Nanobody substitutions against rat CD59

The surface covered by the binder ran from a loop near the target's N-terminus, across neighbouring strands, to a short helix and the loop after it. The target was the UPAR/Ly6 domain of rat CD59 glycoprotein, and the binder was a nanobody. All structures and binding outcomes here came from computation, not experiment.

Target sequence: LRCYNCLDPVSSCKTNSTCSPNLDACLVAVSGKQVYQQCWRFSDCNAKFILSRLEIANVQYRCCQADLCNKSFEDKPNNGAISLLGKT

Starting nanobody: QVQLQESGGGLVQAGGSLRLSCAASGTVSSIHYVGWYRQAPGKERELVAGILRLGLSQYADSVKSRFTISRDNAKNTVYLQMNSLKPEDTAVYYCAARLRDSPDISYWGQGTQVTVSS

Predicted starting complex, target first:
């Protein structure tokens, strides 16, 4: 699985990588104006883990299970991709 | 205010190792993210590695498995361990910090030169 990976707040995340085998999802998380994109474990796709791991106070998030599906929070993944949406 | 001081750059043979340090001073509790960036002559500055206060980290694909970012919160210092260095790693390396309440990088270090000879 390949995901976009950015921890620095940029207008467009261009960095992507192959996830470690135990990370089976891509995360896109928004907190205020900051956007975070990471390889993630789908079972950890919940507000508690996301808030603690990203060290943020509030979040809207989506996890998805297709290559590069975490490009932006506003764009839904391609058809057939499993995804999970949430917020605080 | 935050000040960032890089150290540890230098000249090294291909296949060698260097460890860069980024010492932060000032209002360091406000720092959320620290990243290492590099810029080679005639190229844009690019991400090398970044780390959050609790240790979540990321790497550029070109340095994955060769470089390790880490931090010592007691010393307010972030490290970049660079192993298996290649001539293409030659660049000025910058430490940068983003504060918790800012959307952008707020502070940059002066840079430290890394030169890898073949």
């Amino acid at each position: 699985l390949r995901c976009y990976n950015c921890l620095d707040p940029v207008s467009s995340c261009k960095t992507n990588s192959t996830c470690s085998p135990n990370l089976d999802a891509c995360l896109v998380a928004v907190s205020g104006k900051q956007v975070y994109q990471q390889c993630w474990r789908f079972s950890d796709c919940n507000a508690k883990f996301i808030l603690s791991r990203l060290e943020i106070a509030n979040v809207q998030y989506r996890c998805c299970q297709a290559d590069l599906c975490n490009k932006s929070f506003e764009d839904k993944p391609n058809n057939g991709a499993i995804s999970l949406l949430g917020k605080t | 205010q935050v000040q960032l001081q890089e150290s540890g750059g230098g000249l090294v043979q291909a296949g060698g190792s260097l460890r860069l340090s980024c010492a932060a001073s000032g209002t360091v509790s406000s720092i959320h993210y620290v990243g290492w960036y590099r810029q080679a002559p005639g190229k844009e500055r690019e991400l090398v590695a970044g780390i959050l206060r609790l240790g979540l980290s990321q790497y550029a694909d070109s340095v994955k498995s060769r470089f390790t970012i880490s931090r010592d919160n007691a010393k307010n210092t972030v490290y970049l361990q660079m192993n298996s260095l290649k001539p293409e790693d030659t660049a000025v390396y910058y430490c940068a910090a983003r504060l918790r309440d800012s959307p952008d990088i707020s502070y940059w270090g002066q840079g430290t030169q890394v030169t890898v000879s073949s």

Residues are numbered sequentially along each chain, without an antibody scheme. Every substitution was made in the nanobody and judged against the working design, meaning the best one so far, initially the starting sequence.

In CDR3, p.Arg98Lys was predicted to be harmless. Arginine had hydrogen-bonded to the backbone of target Leu7 and packed against target Pro9, whereas lysine kept only the packing. Binder Ser102 also lost its backbone bond to target Gln34, but new packing by binder Tyr33 and Leu47 may have compensated. The working design was unchanged.

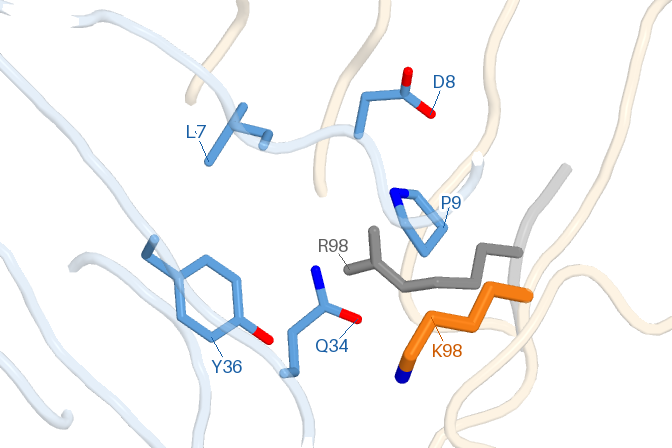
Position 98 in p.Arg98Lys near target Leu7, Asp8 and Pro9, with the old side chain gray, the new one orange and target residues blue. Dashes in these pictures mark polar contacts in a single prediction; only those that persist from model to model count as bonds in the text.

The CDR3 pair p.Leu99Ile + p.Pro103Ile made no appreciable difference to predicted binding and was not kept. Binder Leu99 had only grazed target Gln34, and isoleucine there found no stable contact. At position 103, isoleucine lay against target Lys33 as proline had, so little changed at the interface.

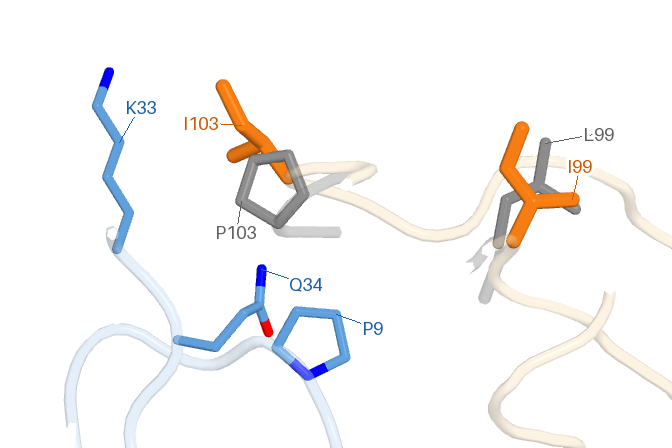
The p.Leu99Ile + p.Pro103Ile pair with target Pro9, Lys33 and Gln34.

The CDR2 substitution p.Gly50Asn was predicted to be harmful and was dropped. Glycine had just brushed target Leu7, and with asparagine the complex could not be modelled reliably. There may have been too little room for a polar side chain.

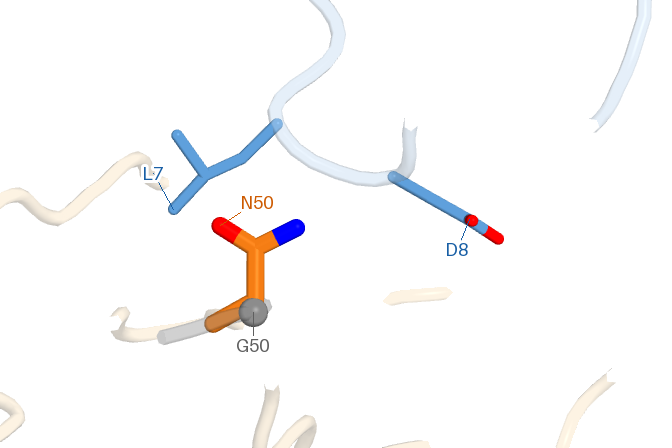
The p.Gly50Asn site beside target Leu7 and Asp8.

For p.Arg100Tyr, in CDR3, the predicted effect was neutral. Arginine had made only marginal contact with target Gln34 and Glu55. Tyrosine hydrogen-bonded to that glutamate, a natural partner for a hydroxyl, but this brought no clear gain and arginine stayed.

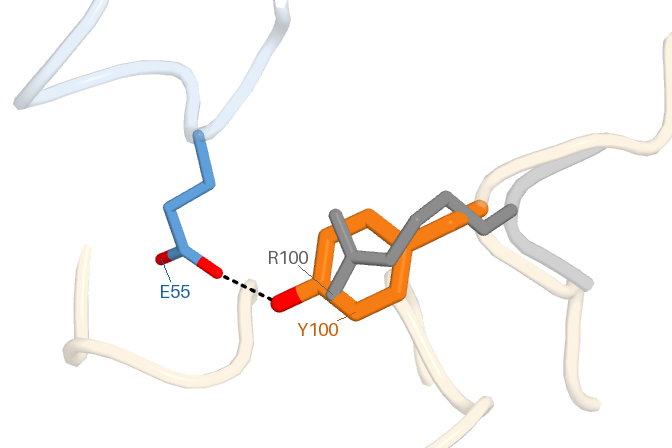
The p.Arg100Tyr site with target Glu55.

Combining p.Leu52Gly + p.Arg98Tyr was predicted to be very harmful. No dependable binding arrangement emerged, and the pair was discarded. Binder Leu52, in CDR2, had rested on target Leu7 and Leu54, a hydrophobic contact that glycine could not supply. That loss was a plausible cause, though tyrosine in place of the arginine bonded to target Leu7 could also have contributed.

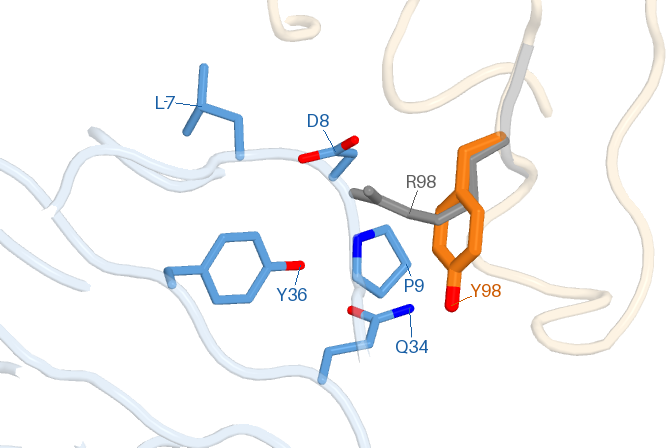
The p.Arg98Tyr substitution laid onto the earlier design's pose, near target Leu7, Asp8 and Pro9.

The design with p.Arg98Asn came out level, a harmless change by prediction, and was set aside. Like lysine, asparagine packed on target Pro9 without bonding to the backbone of target Leu7, suggesting that this bond was dispensable. Binder Tyr33 gained packing on target Pro9, while binder Pro103 met target Gln34 and binder Ser102 lost its bond there.

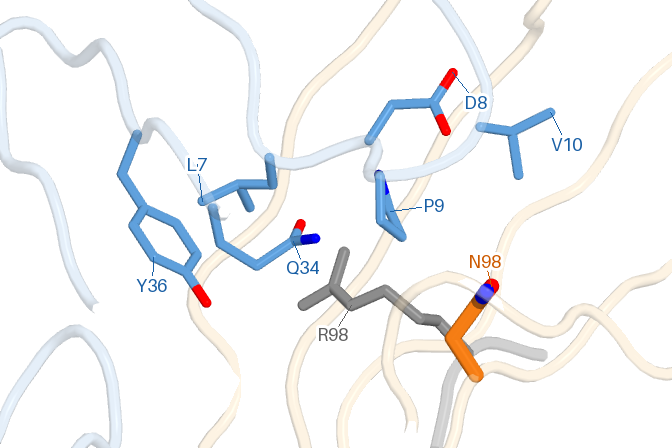
The p.Arg98Asn site among target Leu7, Asp8, Pro9 and Val10.

Together, p.Leu54His + p.Ser102Gln were predicted to be severely harmful and went no further. Binder Leu54, in CDR2, had packed against target Glu55 and made a backbone hydrogen bond to it, while binder Ser102, in CDR3, had a backbone bond to target Gln34. The new complex was too uncertain to show which substitution was responsible.

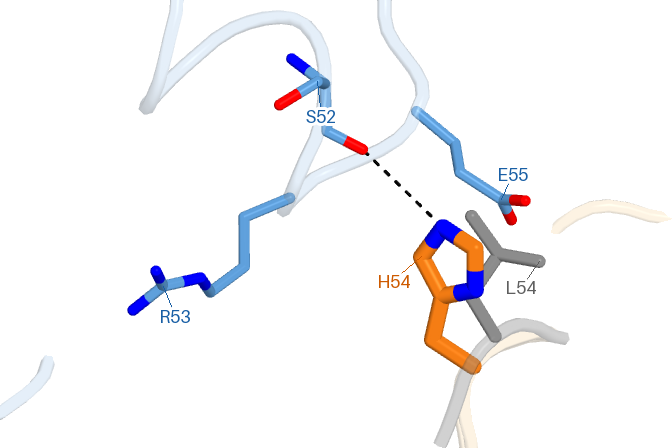
The p.Leu54His site next to target Ser52, Arg53 and Glu55.

In CDR1, p.His32Asn + p.Tyr33His was predicted to be highly harmful and was not retained. Binder His32 had packed on target Tyr36 and hydrogen-bonded to the backbone of target Leu54 and Glu55, while binder Tyr33 covered target Leu7 and Asp8. The smaller replacements may have filled this space poorly, but no trustworthy model was available to confirm it.

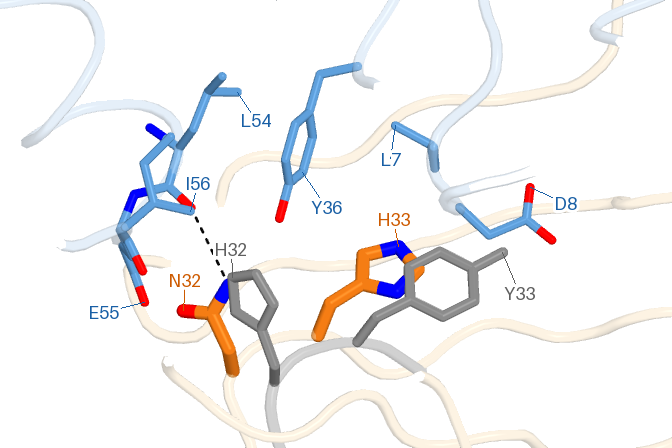
The p.His32Asn + p.Tyr33His pair with target Leu7, Asp8, Tyr36, Leu54 and Glu55.

On its own, p.Leu52Lys was predicted to be very harmful, so leucine remained. The nanobody no longer had a well-defined placement. Lysine would have brought a charge to where leucine met target Leu7 and Leu54. Together with the earlier glycine design, this suggested a need for hydrophobic bulk here.

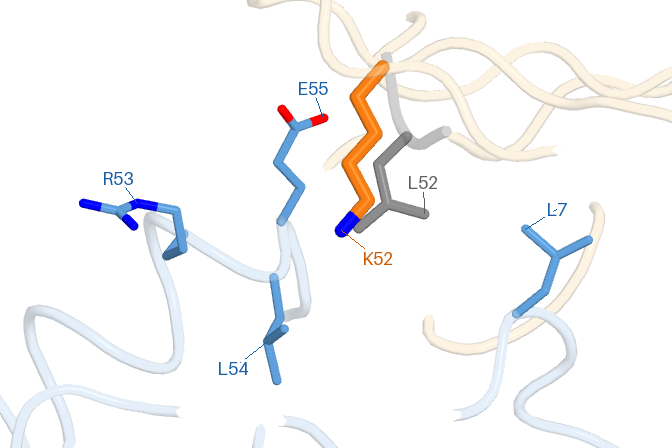
The p.Leu52Lys site with target Leu7, Arg53, Leu54 and Glu55.

A strongly harmful effect was predicted for the CDR2 pair p.Gly55Pro + p.Gln58Asn, which was dropped. Binder Gly55 had lightly touched target Glu55, while binder Gln58 packed on target Cys6 and Leu7 and bonded to the backbone of target Asn5 and Leu7. Proline may have distorted the loop, or asparagine may have been too short; the model was too unreliable to tell.

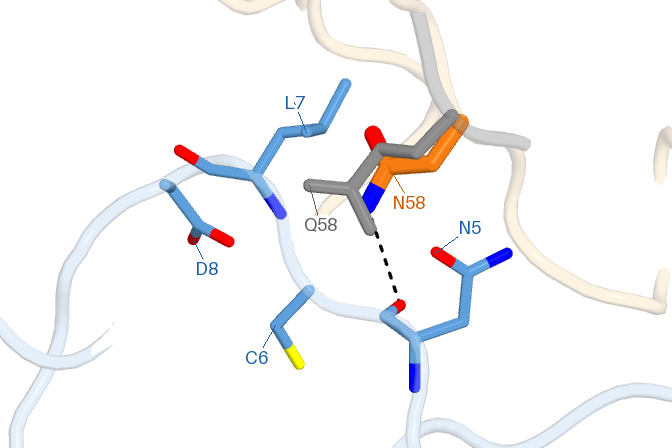
The p.Gln58Asn site along target Asn5, Cys6, Leu7 and Asp8.

Also in CDR2, p.Gln58Glu + p.Tyr59Met was predicted to be helpful and became the working design. Glutamate, as long as glutamine, kept the packing and the bond to the backbone of target Leu7, but lost the bond to target Asn5. Methionine, like tyrosine, hardly reached target Thr15. Elsewhere, binder Ser57 gained a backbone bond to target Gln38, and binder Asp61 packed on target Thr15. Against that, binder Lys64 approached the like charge of target Arg2, binder Tyr33 and Tyr37 lost contact with target Asp8, and binder Arg98 left target Pro9. The gain could not be traced to either substitution alone.

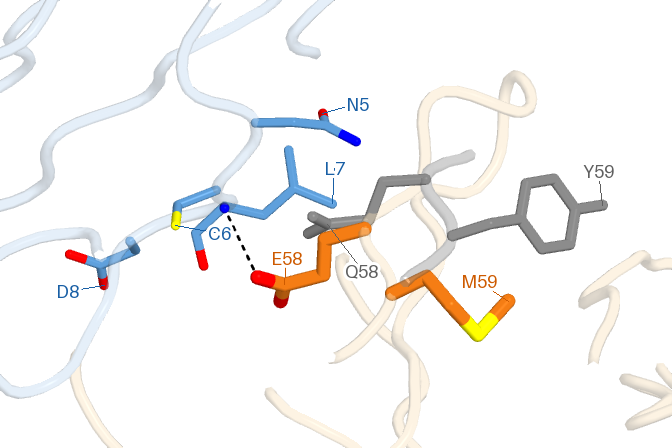
The p.Gln58Glu + p.Tyr59Met pair with target Asn5, Cys6, Leu7 and Asp8.

The design carrying p.Ile51Leu + p.Arg98Leu was not kept, as the pair was predicted to be very harmful. Binder Ile51, in CDR2, had only skimmed target Leu7, and binder Arg98 by then only skimmed target Leu7 and Asp8. Such faint contacts did not explain why no credible complex was obtained.

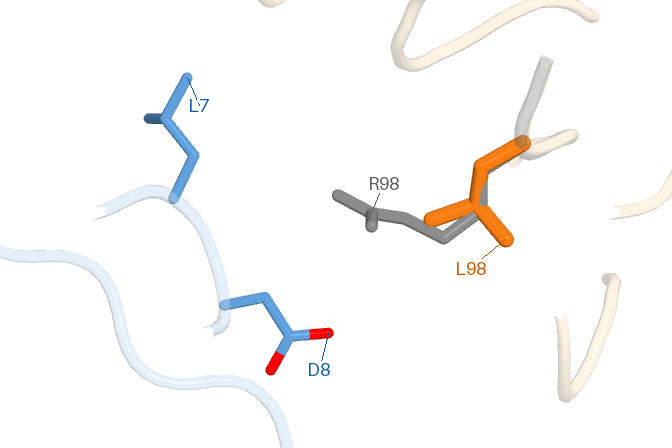
The p.Arg98Leu substitution laid onto the earlier design's pose, beside target Leu7 and Asp8.

Tried again in this background, p.Arg98Lys was predicted to be helpful and joined the working design. Where arginine had made little contact, lysine formed a salt bridge with target Asp8. Binder Arg53 also gained packing on target Glu55, while binder Leu54 lost its backbone bond there. The earlier substitutions had drawn other binder residues away from target Asp8, perhaps explaining why a once neutral change now helped.

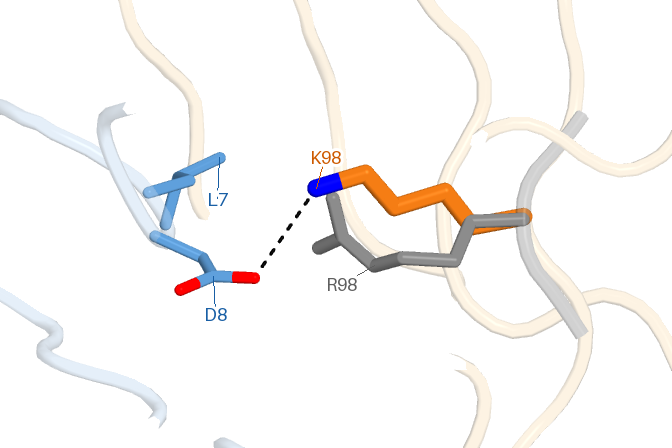
The p.Arg98Lys site with target Leu7 and Asp8.

The prediction for p.Tyr33Leu + p.Leu56Met was strongly harmful, and neither was carried forward. The nanobody shifted on the target. Binder Leu33 touched target Asp8 and Pro9 as well as Leu7, which tyrosine had contacted. In CDR2, binder Leu56 had nestled against target Gln38, Trp40, Arg53 and Leu54, but methionine missed the tryptophan. Binder Arg53 lost its salt bridge to target Glu55, and binder Ser57 its backbone bond to target Asn5. New contacts from binder His32 and Tyr37 apparently did not make up for this.

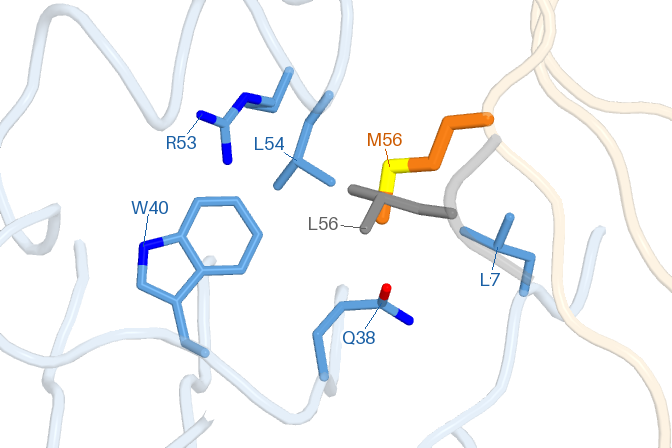
The p.Leu56Met site among target Gln38, Trp40, Arg53 and Leu54.

With p.His32Arg + p.Leu54Asp, the effect was predicted to be severely harmful, and the pair was discarded. No convincing complex remained. Arginine may have fitted poorly where histidine met target Tyr36 and the backbone of target Leu54. Aspartate, replacing a leucine packed on target Arg53 and Glu55, may have been repelled by the glutamate.

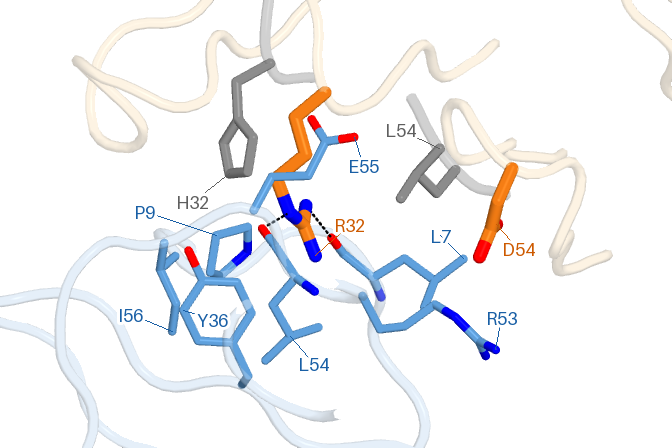
The p.His32Arg + p.Leu54Asp pair near target Tyr36, Arg53, Leu54 and Glu55.

The single substitution p.Leu54Ile was predicted to be very harmful, and leucine stayed. Isoleucine packed on the same target residues, Arg53 and Glu55, so the contacts gave no explanation. Leucine's particular shape may have mattered, since every design replacing it fared badly.

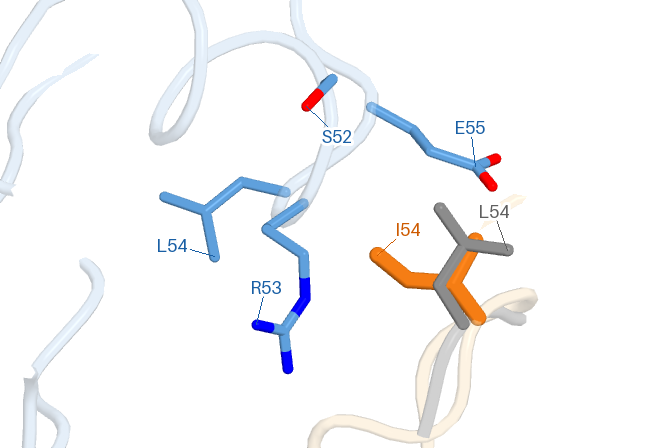
The p.Leu54Ile site against target Ser52, Arg53, Leu54 and Glu55.

The pair p.Arg53Asn + p.Ser106Lys was predicted to be helpful and was adopted. In CDR2, asparagine gave up arginine's salt bridge to target Glu55, but kept the packing and hydrogen-bonded to it through both backbone and side chain. Binder His32 and Leu54 also regained bonds to that glutamate. Binder Pro103 packed on target Gln34 as binder Ser102 lost its bond there. Position 106, in CDR3, had no stable target contact before or after, making asparagine the likelier contributor, though it was never tested alone.

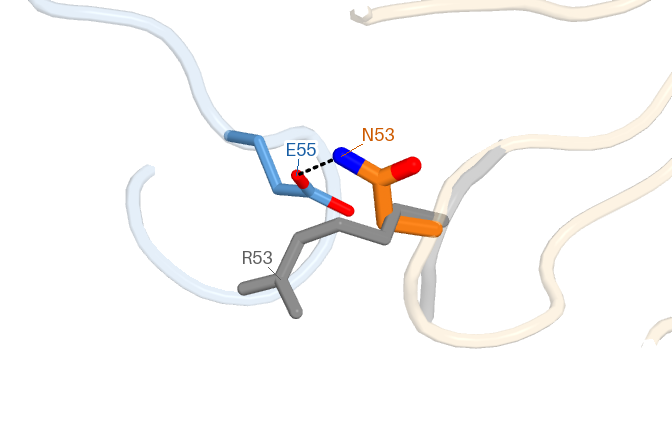
The p.Arg53Asn site with target Glu55.

The best design overall thus carried p.Arg53Asn + p.Gln58Glu + p.Tyr59Met + p.Arg98Lys + p.Ser106Lys. It was predicted to bind far better than the starting nanobody, with a confidently modelled interface.

Final nanobody: QVQLQESGGGLVQAGGSLRLSCAASGTVSSIHYVGWYRQAPGKERELVAGILNLGLSEMADSVKSRFTISRDNAKNTVYLQMNSLKPEDTAVYYCAAKLRDSPDIKYWGQGTQVTVSS

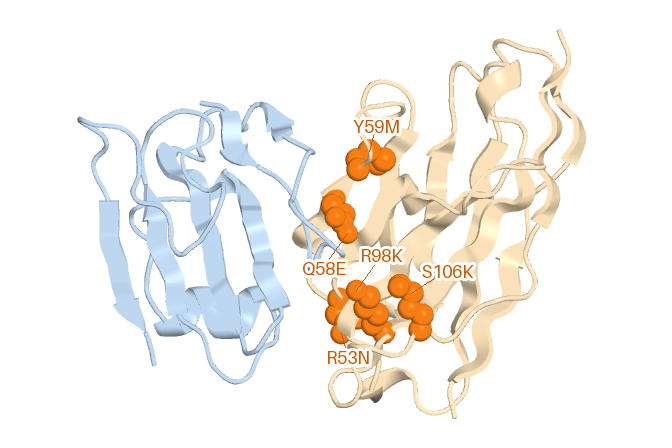
The whole final complex, with the target pale blue, the binder pale orange and side chains that differ from the start as orange spheres.

Overall, the predictions favored a hydrophobic centre with well-placed polar partners around it. Binder Leu52 bridged target Leu7 and Leu54, binder Leu56 reached target Trp40, and binder Tyr33 covered target Leu7. Target Glu55 was held by hydrogen bonds from binder His32, Asn53 and Leu54 and a salt bridge from Arg100, although tyrosine had been tolerated at 100. Binder Ser57 contributed backbone bonds, and position 58 suited a side chain of glutamate or glutamine length along target Cys6 and Leu7. Once Glu58 and Met59 were present, the predictions preferred lysine at binder position 98, opposite target Asp8.

The clearest changes to avoid were lysine at binder position 52, isoleucine at 54 and asparagine at 50, each predicted to be harmful alone. Replacing binder His32, Tyr33, Gly55 or Leu56, or putting tyrosine or leucine at 98, was disfavored too, but that evidence came only from paired substitutions.